Side-chain swaps in a minibinder against a y4mF family transcriptional regulator

The target, a y4mF family transcriptional regulator from Mycobacteriales: MSRPQPRRRARARRGPLLEFGSFLVDRRIALGLTQLDVAELADVGLSSVRALEGGHDSPTLAVTLRVLDALGLTLVSLTGTAADAITGRAARVRPAQEVDDEQLA

The starting binder, 72 residues long: SNPIADFFIQLFRSQGLDAEFLGSFIAPDERGHRAEYFLFRSKKVGGDDPFYLLLKMALEATDEELRRRHRQ

Modelled complex:
């Protein structure tokens, strides 16, 4: 199958997410995916994928997380009570007994 | 410091979250494949209670699984 051409990416014009953008490119290429493949898997616009790979921090966190999920990186948010247990006061995301830790008091 | 964790701290900060990397560990995912899990303590600037983020990065089966989803 065809692969994206690596030389299409913009030269590092990006500030805080430069290394992140490169990581995303490397992982996408290792998975044999085009930018369009990632955009379709993540259900985001192609411009968002390009922005992330260029090191831009303009995409929202939600968009960024969907792109990461398409690349095999899944971010899970934990509630405050559950998260406290995980960090020495917290447990991992629980399977099914999360009835609403805020109301469990 | 972990380079992936550093990326995510910068990402979270760019999204208005103060985040601290607390560590990572390797454990099976829901399908029994190895994954590395990164734990962060985060909070929105000026707002919410702290919350935690767990990043799962597939280590073994992700290439096969993702390619299967793409190719058929």
């Amino acid at each position: 199958m065809s692969r994206p051409q690596p030389r299409r990416r913009a030269r590092a014009r990006r500030g805080p997410l430069l290394e992140f953008g490169s990581f995303l490119v490397d992982r996408r290429i290792a998975l044999g995916l085009t930018q369009l493949d990632v955009a379709e898997l993540a259900d985001v616009g192609l411009s968002s994928v390009r922005a992330l790979e260029g090191g831009h921090d303009s995409p929202t966190l939600a968009v960024t997380l969907r792109v990461l999920d398409a690349l095999g990186l899944t971010l899970v948010s934990l509630t405050g009570t559950a998260a406290d247990a995980i960090t020495g006061r917290a447990a991992r995301v629980r399977p099914a007994q999360e009835v609403d830790d805020e109301q469990l008091a | 410091s972990n380079p992936i964790a550093d990326f995510f701290i910068q990402l979270f900060r760019s999204q208005g979250l103060d985040a601290e990397f607390l560590g990572s560990f390797i454990a099976p995912d829901e399908r029994g494949h190895r994954a590395e899990y990164f734990l962060f303590r985060s909070k929105k600037v000026g707002g919410d209670d702290p919350f935690y983020l767990l990043l799962k990065m597939a280590l073994e089966a992700t290439d096969e699984e993702l390619r299967r989803r793409h190719r058929q």

The site combines an exposed strand with neighboring helices. The binder's third strand pairs with the target's backbone at Gly72, Thr74, Val76 and Leu78. Its first helix covers a hydrophobic patch including target Phe20, Phe23, Leu61 and Leu68, while its second lies by target Leu31, Leu33 and Asp37. All structures and binding outcomes here are computed, not measured.

1. Y52A would impair predicted recognition of the target: true? True, it does. Binder Tyr52, in the third strand, hydrogen-bonds to the backbone of target Leu78 and rests against Leu78 and Ala83. With alanine, the binder cannot be placed reliably. Alanine can make the same backbone bond, so the missing ring is the likely cause.

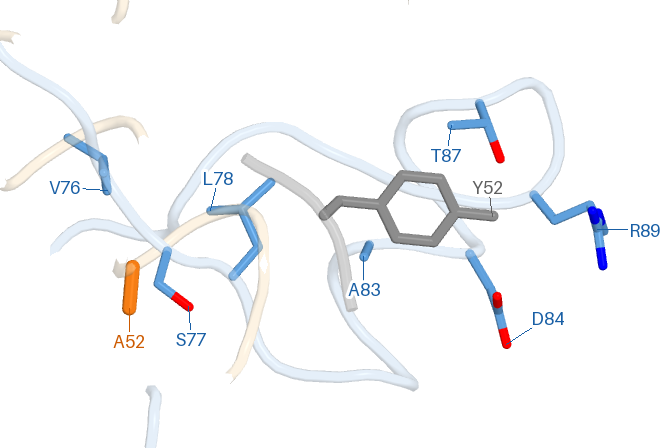
Y52A overlaid on the earlier pose, with the old side chain gray, the new one orange and target residues, including Leu78 and Ala83, blue. Dashes in these pictures mark polar contacts in a single prediction; the text counts only contacts that most of the models share.

2. Is the variant with Y52R and L55K predicted to bind worse than the starting design? Yes, it is worse. Binder Tyr52 and Leu55 share a strand, the leucine lying against target Leu73 and Leu75. With both replaced, no dependable binding arrangement emerges. Positive charges probably suit this nonpolar surface poorly, though neither swap can be blamed alone.

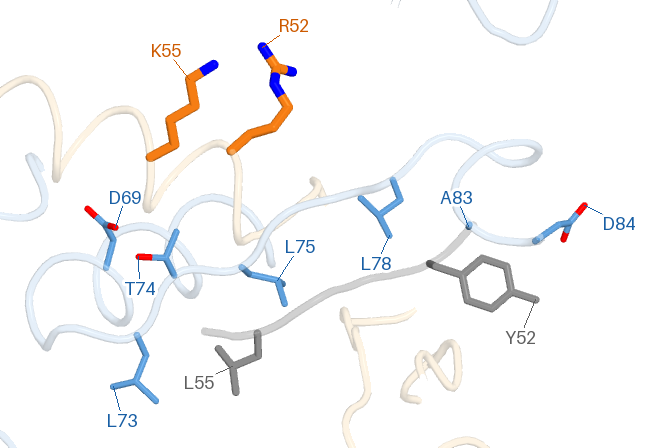
Y52R and L55K overlaid on the earlier pose, near target Leu73, Leu75, Leu78 and Ala83.

3. Do Q10I and A58D together undermine the starting design's modelled binding? No, they improve it greatly, giving the best design so far. In the binder's first helix, Gln10 only grazes target Pro16 and Leu17, whereas Ile10 settles against Pro16. In its third strand, Asp58 keeps alanine's backbone bond to target Gly72 and adds a hydrogen bond from its own backbone to target Arg27. The binder shifts, bringing its Met57 against that arginine too. Nonpolar contact and an acid near a positive charge may both help, but their shares cannot be separated.

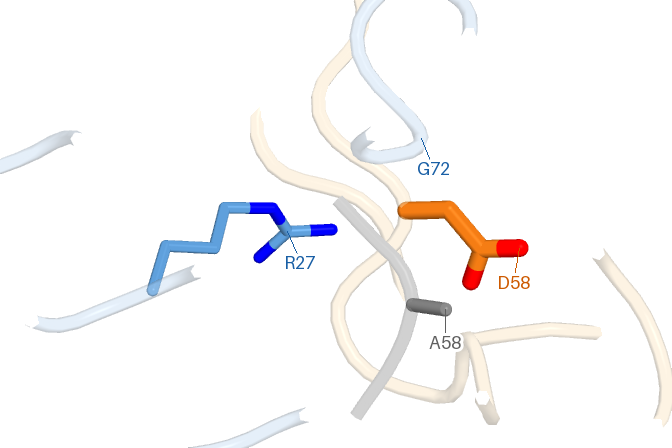
A58D beside target Arg27 and Gly72.

4. In choosing what to keep, should we expect M57L to bind worse than the best design so far? No, about the same, and Met57 stays. Either side chain at this third-strand position contacts target Phe23, Arg27 and Leu73, suggesting that similar hydrophobic bulk serves equally well.

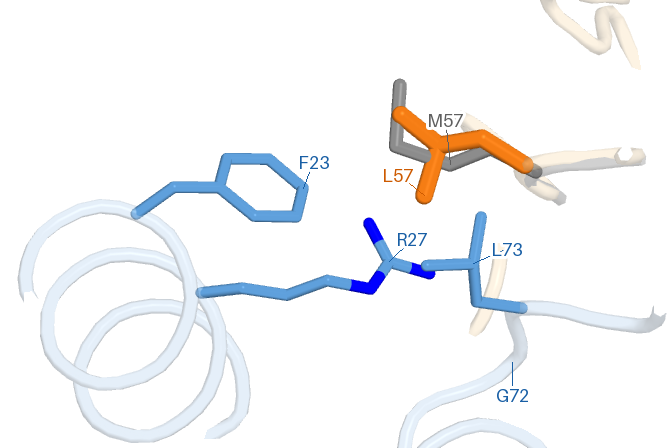
M57L among target Phe23, Arg27 and Leu73.

5. Is it true that T62L would impair computed recognition? Yes, severely. Thr62, in a binder loop, just brushes target Leu31. Leucine makes fuller contact there, but the binder moves: its Asp63 leaves target Leu33, and its Leu66 leaves target Ala70 and Leu71. The larger side chain may gain its contact by displacing the second helix.

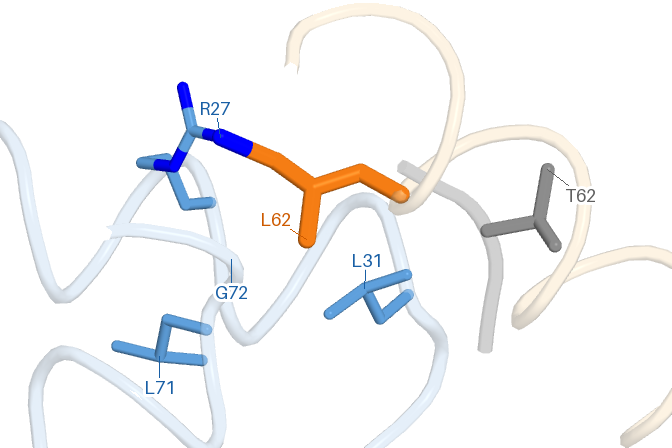
T62L near target Arg27, Leu31 and Leu71.

6. Is the L54V variant a poorer predicted binder than the best design so far? No, it is equivalent, and the swap is not kept. Binder Leu54 pairs with the backbone of target Val76 and leans on Val76 and Leu78. The shorter valine retains only the backbone bond, which seems sufficient in this setting.

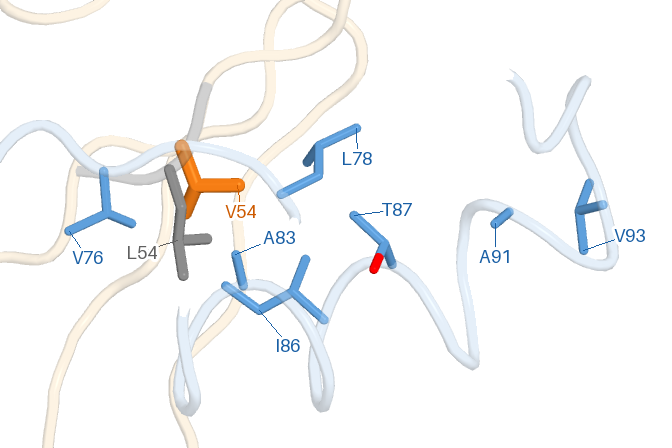
L54V beside target Val76 and Leu78.

7. Does L66Q undermine the expected binding of the best design so far? No, it keeps pace, though Leu66 remains. This leucine in the binder's second helix contacts target Leu31, Ala70 and Leu71, while polar glutamine merely skims Leu41 and the stretch from Asp69 to Gly72. The hydrophobic contact here appears dispensable.

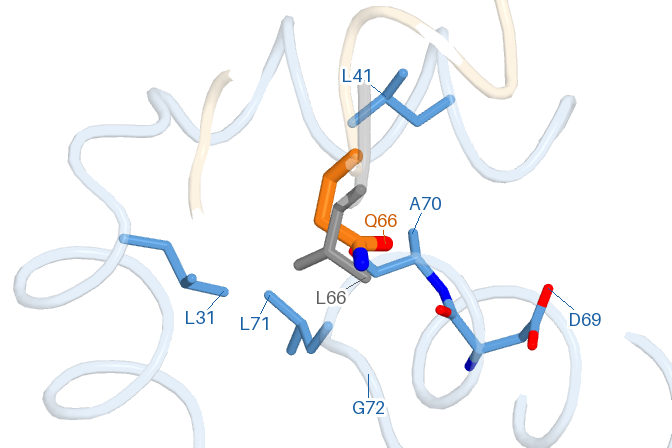
L66Q near target Leu31, Ala70 and Leu71.

8. Should we expect the L55G variant to bind worse than the best design so far? Yes, far worse. Binder Leu55 presses against target Leu73 and Leu75 from the middle of the paired strand, whereas glycine hardly reaches Thr74 and Leu75. Binder Asp6 also loses target Pro16. Glycine removes the side chain and makes a strand more flexible, and either effect could contribute.

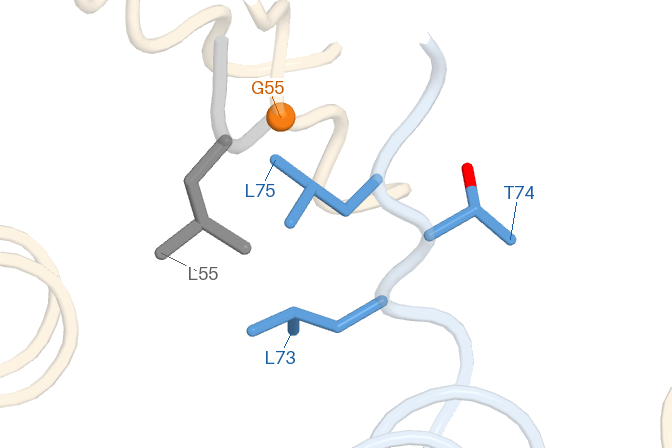
L55G opposite target Leu73, Thr74 and Leu75.

9. E30P would impair modelled recognition: true? Not true; it holds steady, and Glu30 stays. This binder loop residue has only glancing contact with target Arg92 and Arg94, and proline has no lasting partner. The opposite charges apparently contribute little at this fringe of the site.

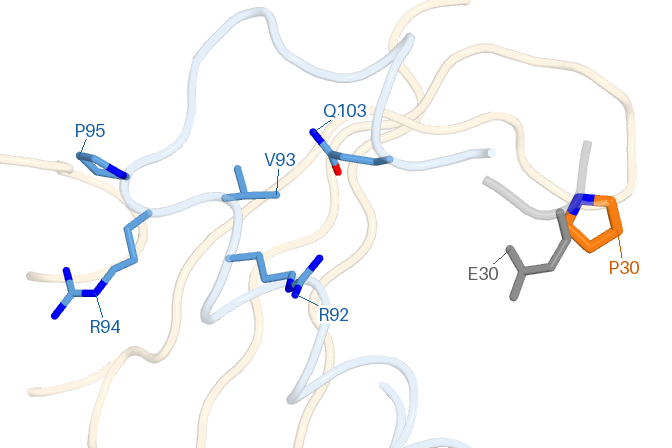
E30P near target Arg92 and Arg94.

10. Is the H70L variant computed to bind worse than the best design so far? No, it is comparable, and is not carried forward. His70, in the binder's second helix, touches target Leu41 and hydrogen-bonds to its backbone. Leucine gives up that bond but contacts Glu40 and Leu41. Binder Arg67 gains a hydrogen bond to target Gly32 while binder Asp63 and Leu66 lose contacts, so the changes may cancel.

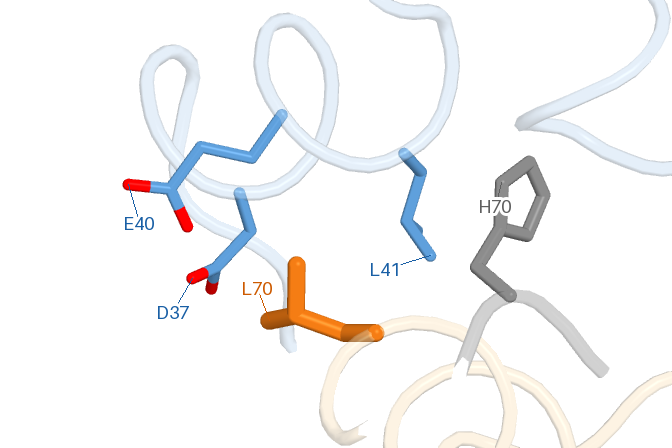
H70L near target Asp37, Glu40 and Leu41, with the old binder overlaid on the new pose.

11. Does L11F undermine predicted binding? No, it builds on it, and this variant becomes the best design so far. Leu11, in the binder's first helix, contacts target Leu61 and Thr64. Phenylalanine keeps both and also reaches Phe20. Binder Phe7 and Phe8 now meet target Phe23, although some contacts near the helix's beginning disappear. The aromatic ring plausibly fills this hydrophobic patch more completely.

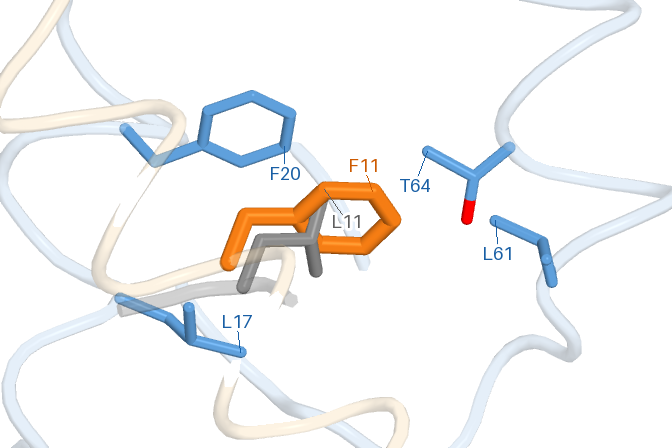
L11F among target Phe20, Leu61 and Thr64, with the old binder overlaid on the new pose.

12. With binder Phe11 in place, should L54V be expected to bind worse than the best design so far? Yes, worse. In the binder's third strand, valine preserves the backbone bond to target Val76 and the contact with Leu78, but no longer nestles against Val76. The same swap is neutral in trial 6, and the contacts do not explain the difference. Tolerance in one design may not transfer to another.

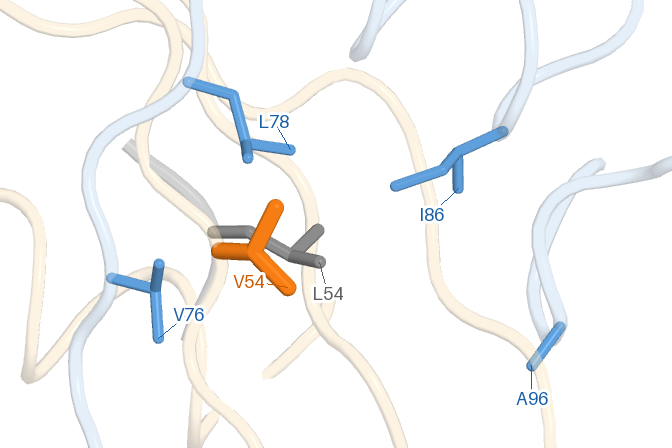
L54V near target Val76, Leu78 and Ile86.

13. Is it true that R69H would impair predicted recognition? Yes, it would. Arg69, in the binder's second helix, forms a salt bridge with target Asp69 and hydrogen-bonds to its backbone. Histidine makes no persistent target contact, probably because it is shorter and mostly uncharged.

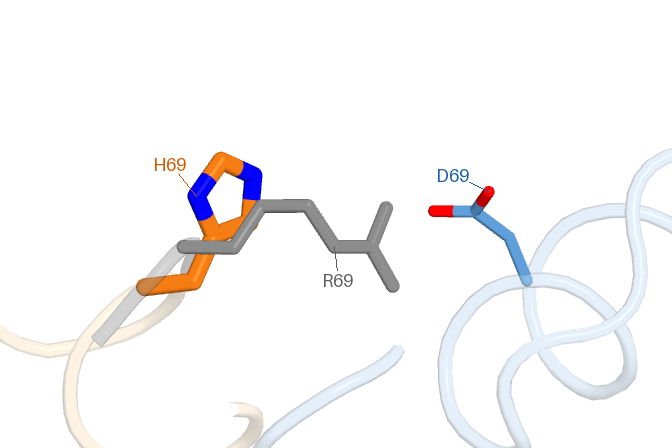
The binder's R69H swap beside target Asp69.

14. Is the F11M variant a weaker modelled binder than the best design so far? Yes, it is weaker. Binder Phe11 spans target Phe20, Leu61 and Thr64, but methionine holds only Leu61. The binder repositions, and its Phe8 loses target Phe20 as well. Since both leucine and methionine trail phenylalanine, the ring's shape seems to matter beyond simple hydrophobicity.

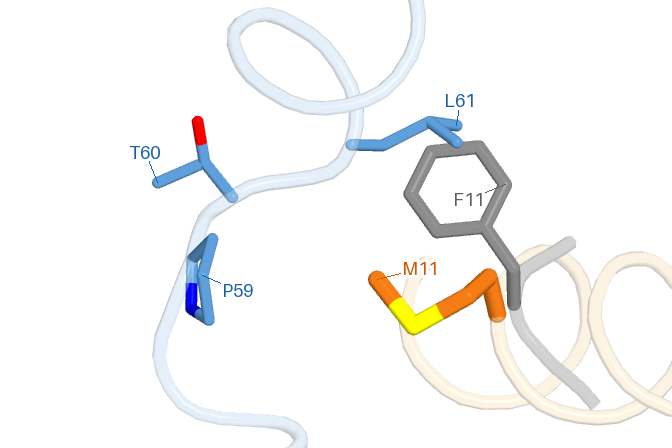
F11M near target Pro59, Thr60 and Leu61, with the old binder overlaid on the new pose.

15. Does L53A undermine the computed binding of the best design so far? Yes, it does. Leu53, in the binder's third strand, lies against target Ser77, while alanine only brushes Leu75, Val76 and Leu78. The binder shifts, separating its Phe7 from target Glu19 and Phe23 and its Phe8 from target Phe20. This leucine may therefore help seat the first helix as well as the strand.

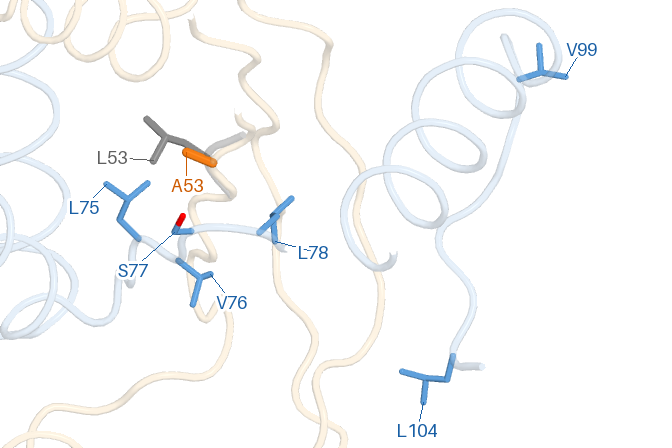
L53A opposite target Leu75, Val76, Ser77 and Leu78.

16. Should we expect K44F to bind worse than the best design so far? No, about the same, so Lys44 stays. From the binder's second strand, lysine scarcely reaches target Leu104 and Ala105, and phenylalanine finds no consistent partner. A hydrophobic ring seems to offer little without a surface to cover.

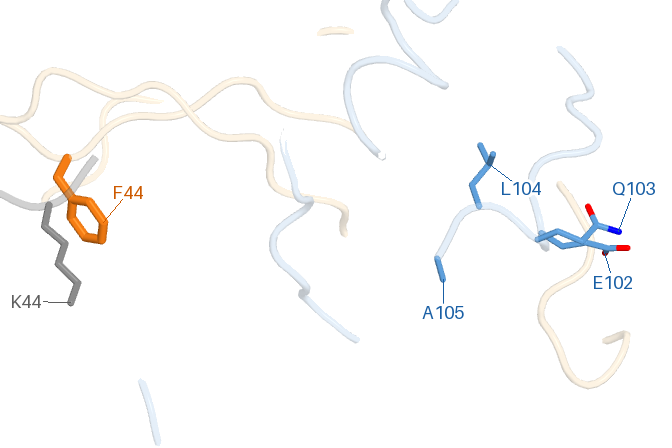
K44F near target Leu104 and Ala105.

17. F7A would impair predicted recognition: true? Not true; recognition improves, and the swap is kept. Phe7, in the binder's first helix, contacts target Glu19, Phe20 and Phe23. Alanine retains only Glu19, but binder Ile10 now rests on target Leu17 and Glu19. Removing a ring close to binder Phe11 may relieve crowding and let the helix settle, though the contacts alone do not establish that.

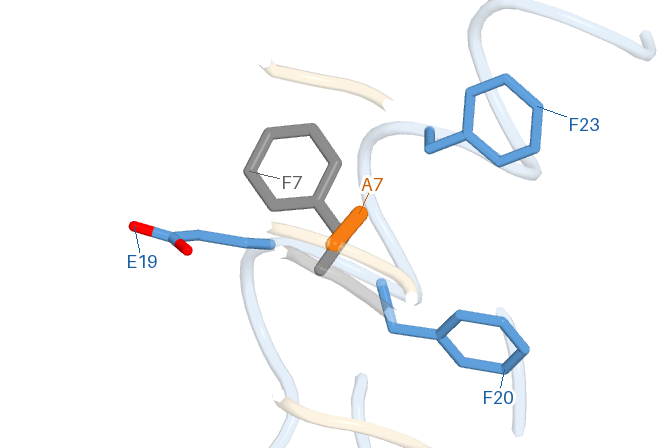
F7A beside target Glu19, Phe20 and Phe23.

The best design overall carries F7A, Q10I, L11F and A58D, and is predicted to bind far better than the start: SNPIADAFIIFFRSQGLDAEFLGSFIAPDERGHRAEYFLFRSKKVGGDDPFYLLLKMDLEATDEELRRRHRQ

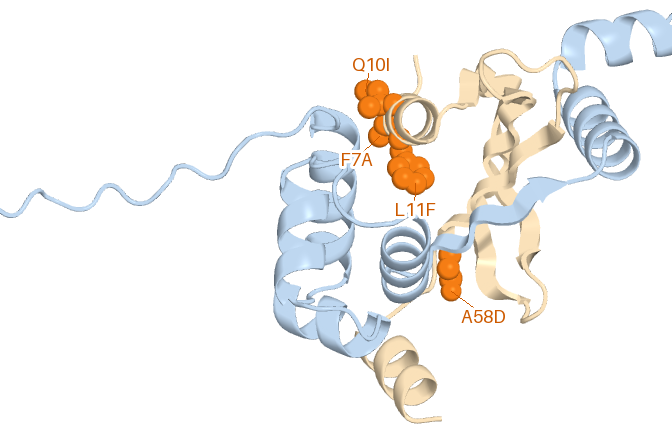
The final complex, with the target pale blue, the binder pale orange and side chains that differ from the start as orange spheres.

What does this target want from a binder? The predictions favor a strand paired with target Gly72 through Leu78 and furnished with substantial, largely nonpolar side chains: binder Tyr52, Leu53, Leu54 and Leu55, with methionine or leucine at 57. On the binder's first helix, they favor an aromatic ring at 11, facing target Phe20, Leu61 and Thr64, and alongside it a small residue at 7. Binder Ile10 and Asp58 are favored as a pair, and binder position 69 suits a long, positive side chain that reaches target Asp69.

Binder positions 30, 44, 66 and 70 tolerate the swaps tried without benefit. The predictions argue against trimming the paired strand's side chains, placing positive charges at 52 and 55 together, or putting a bulky leucine at loop position 62.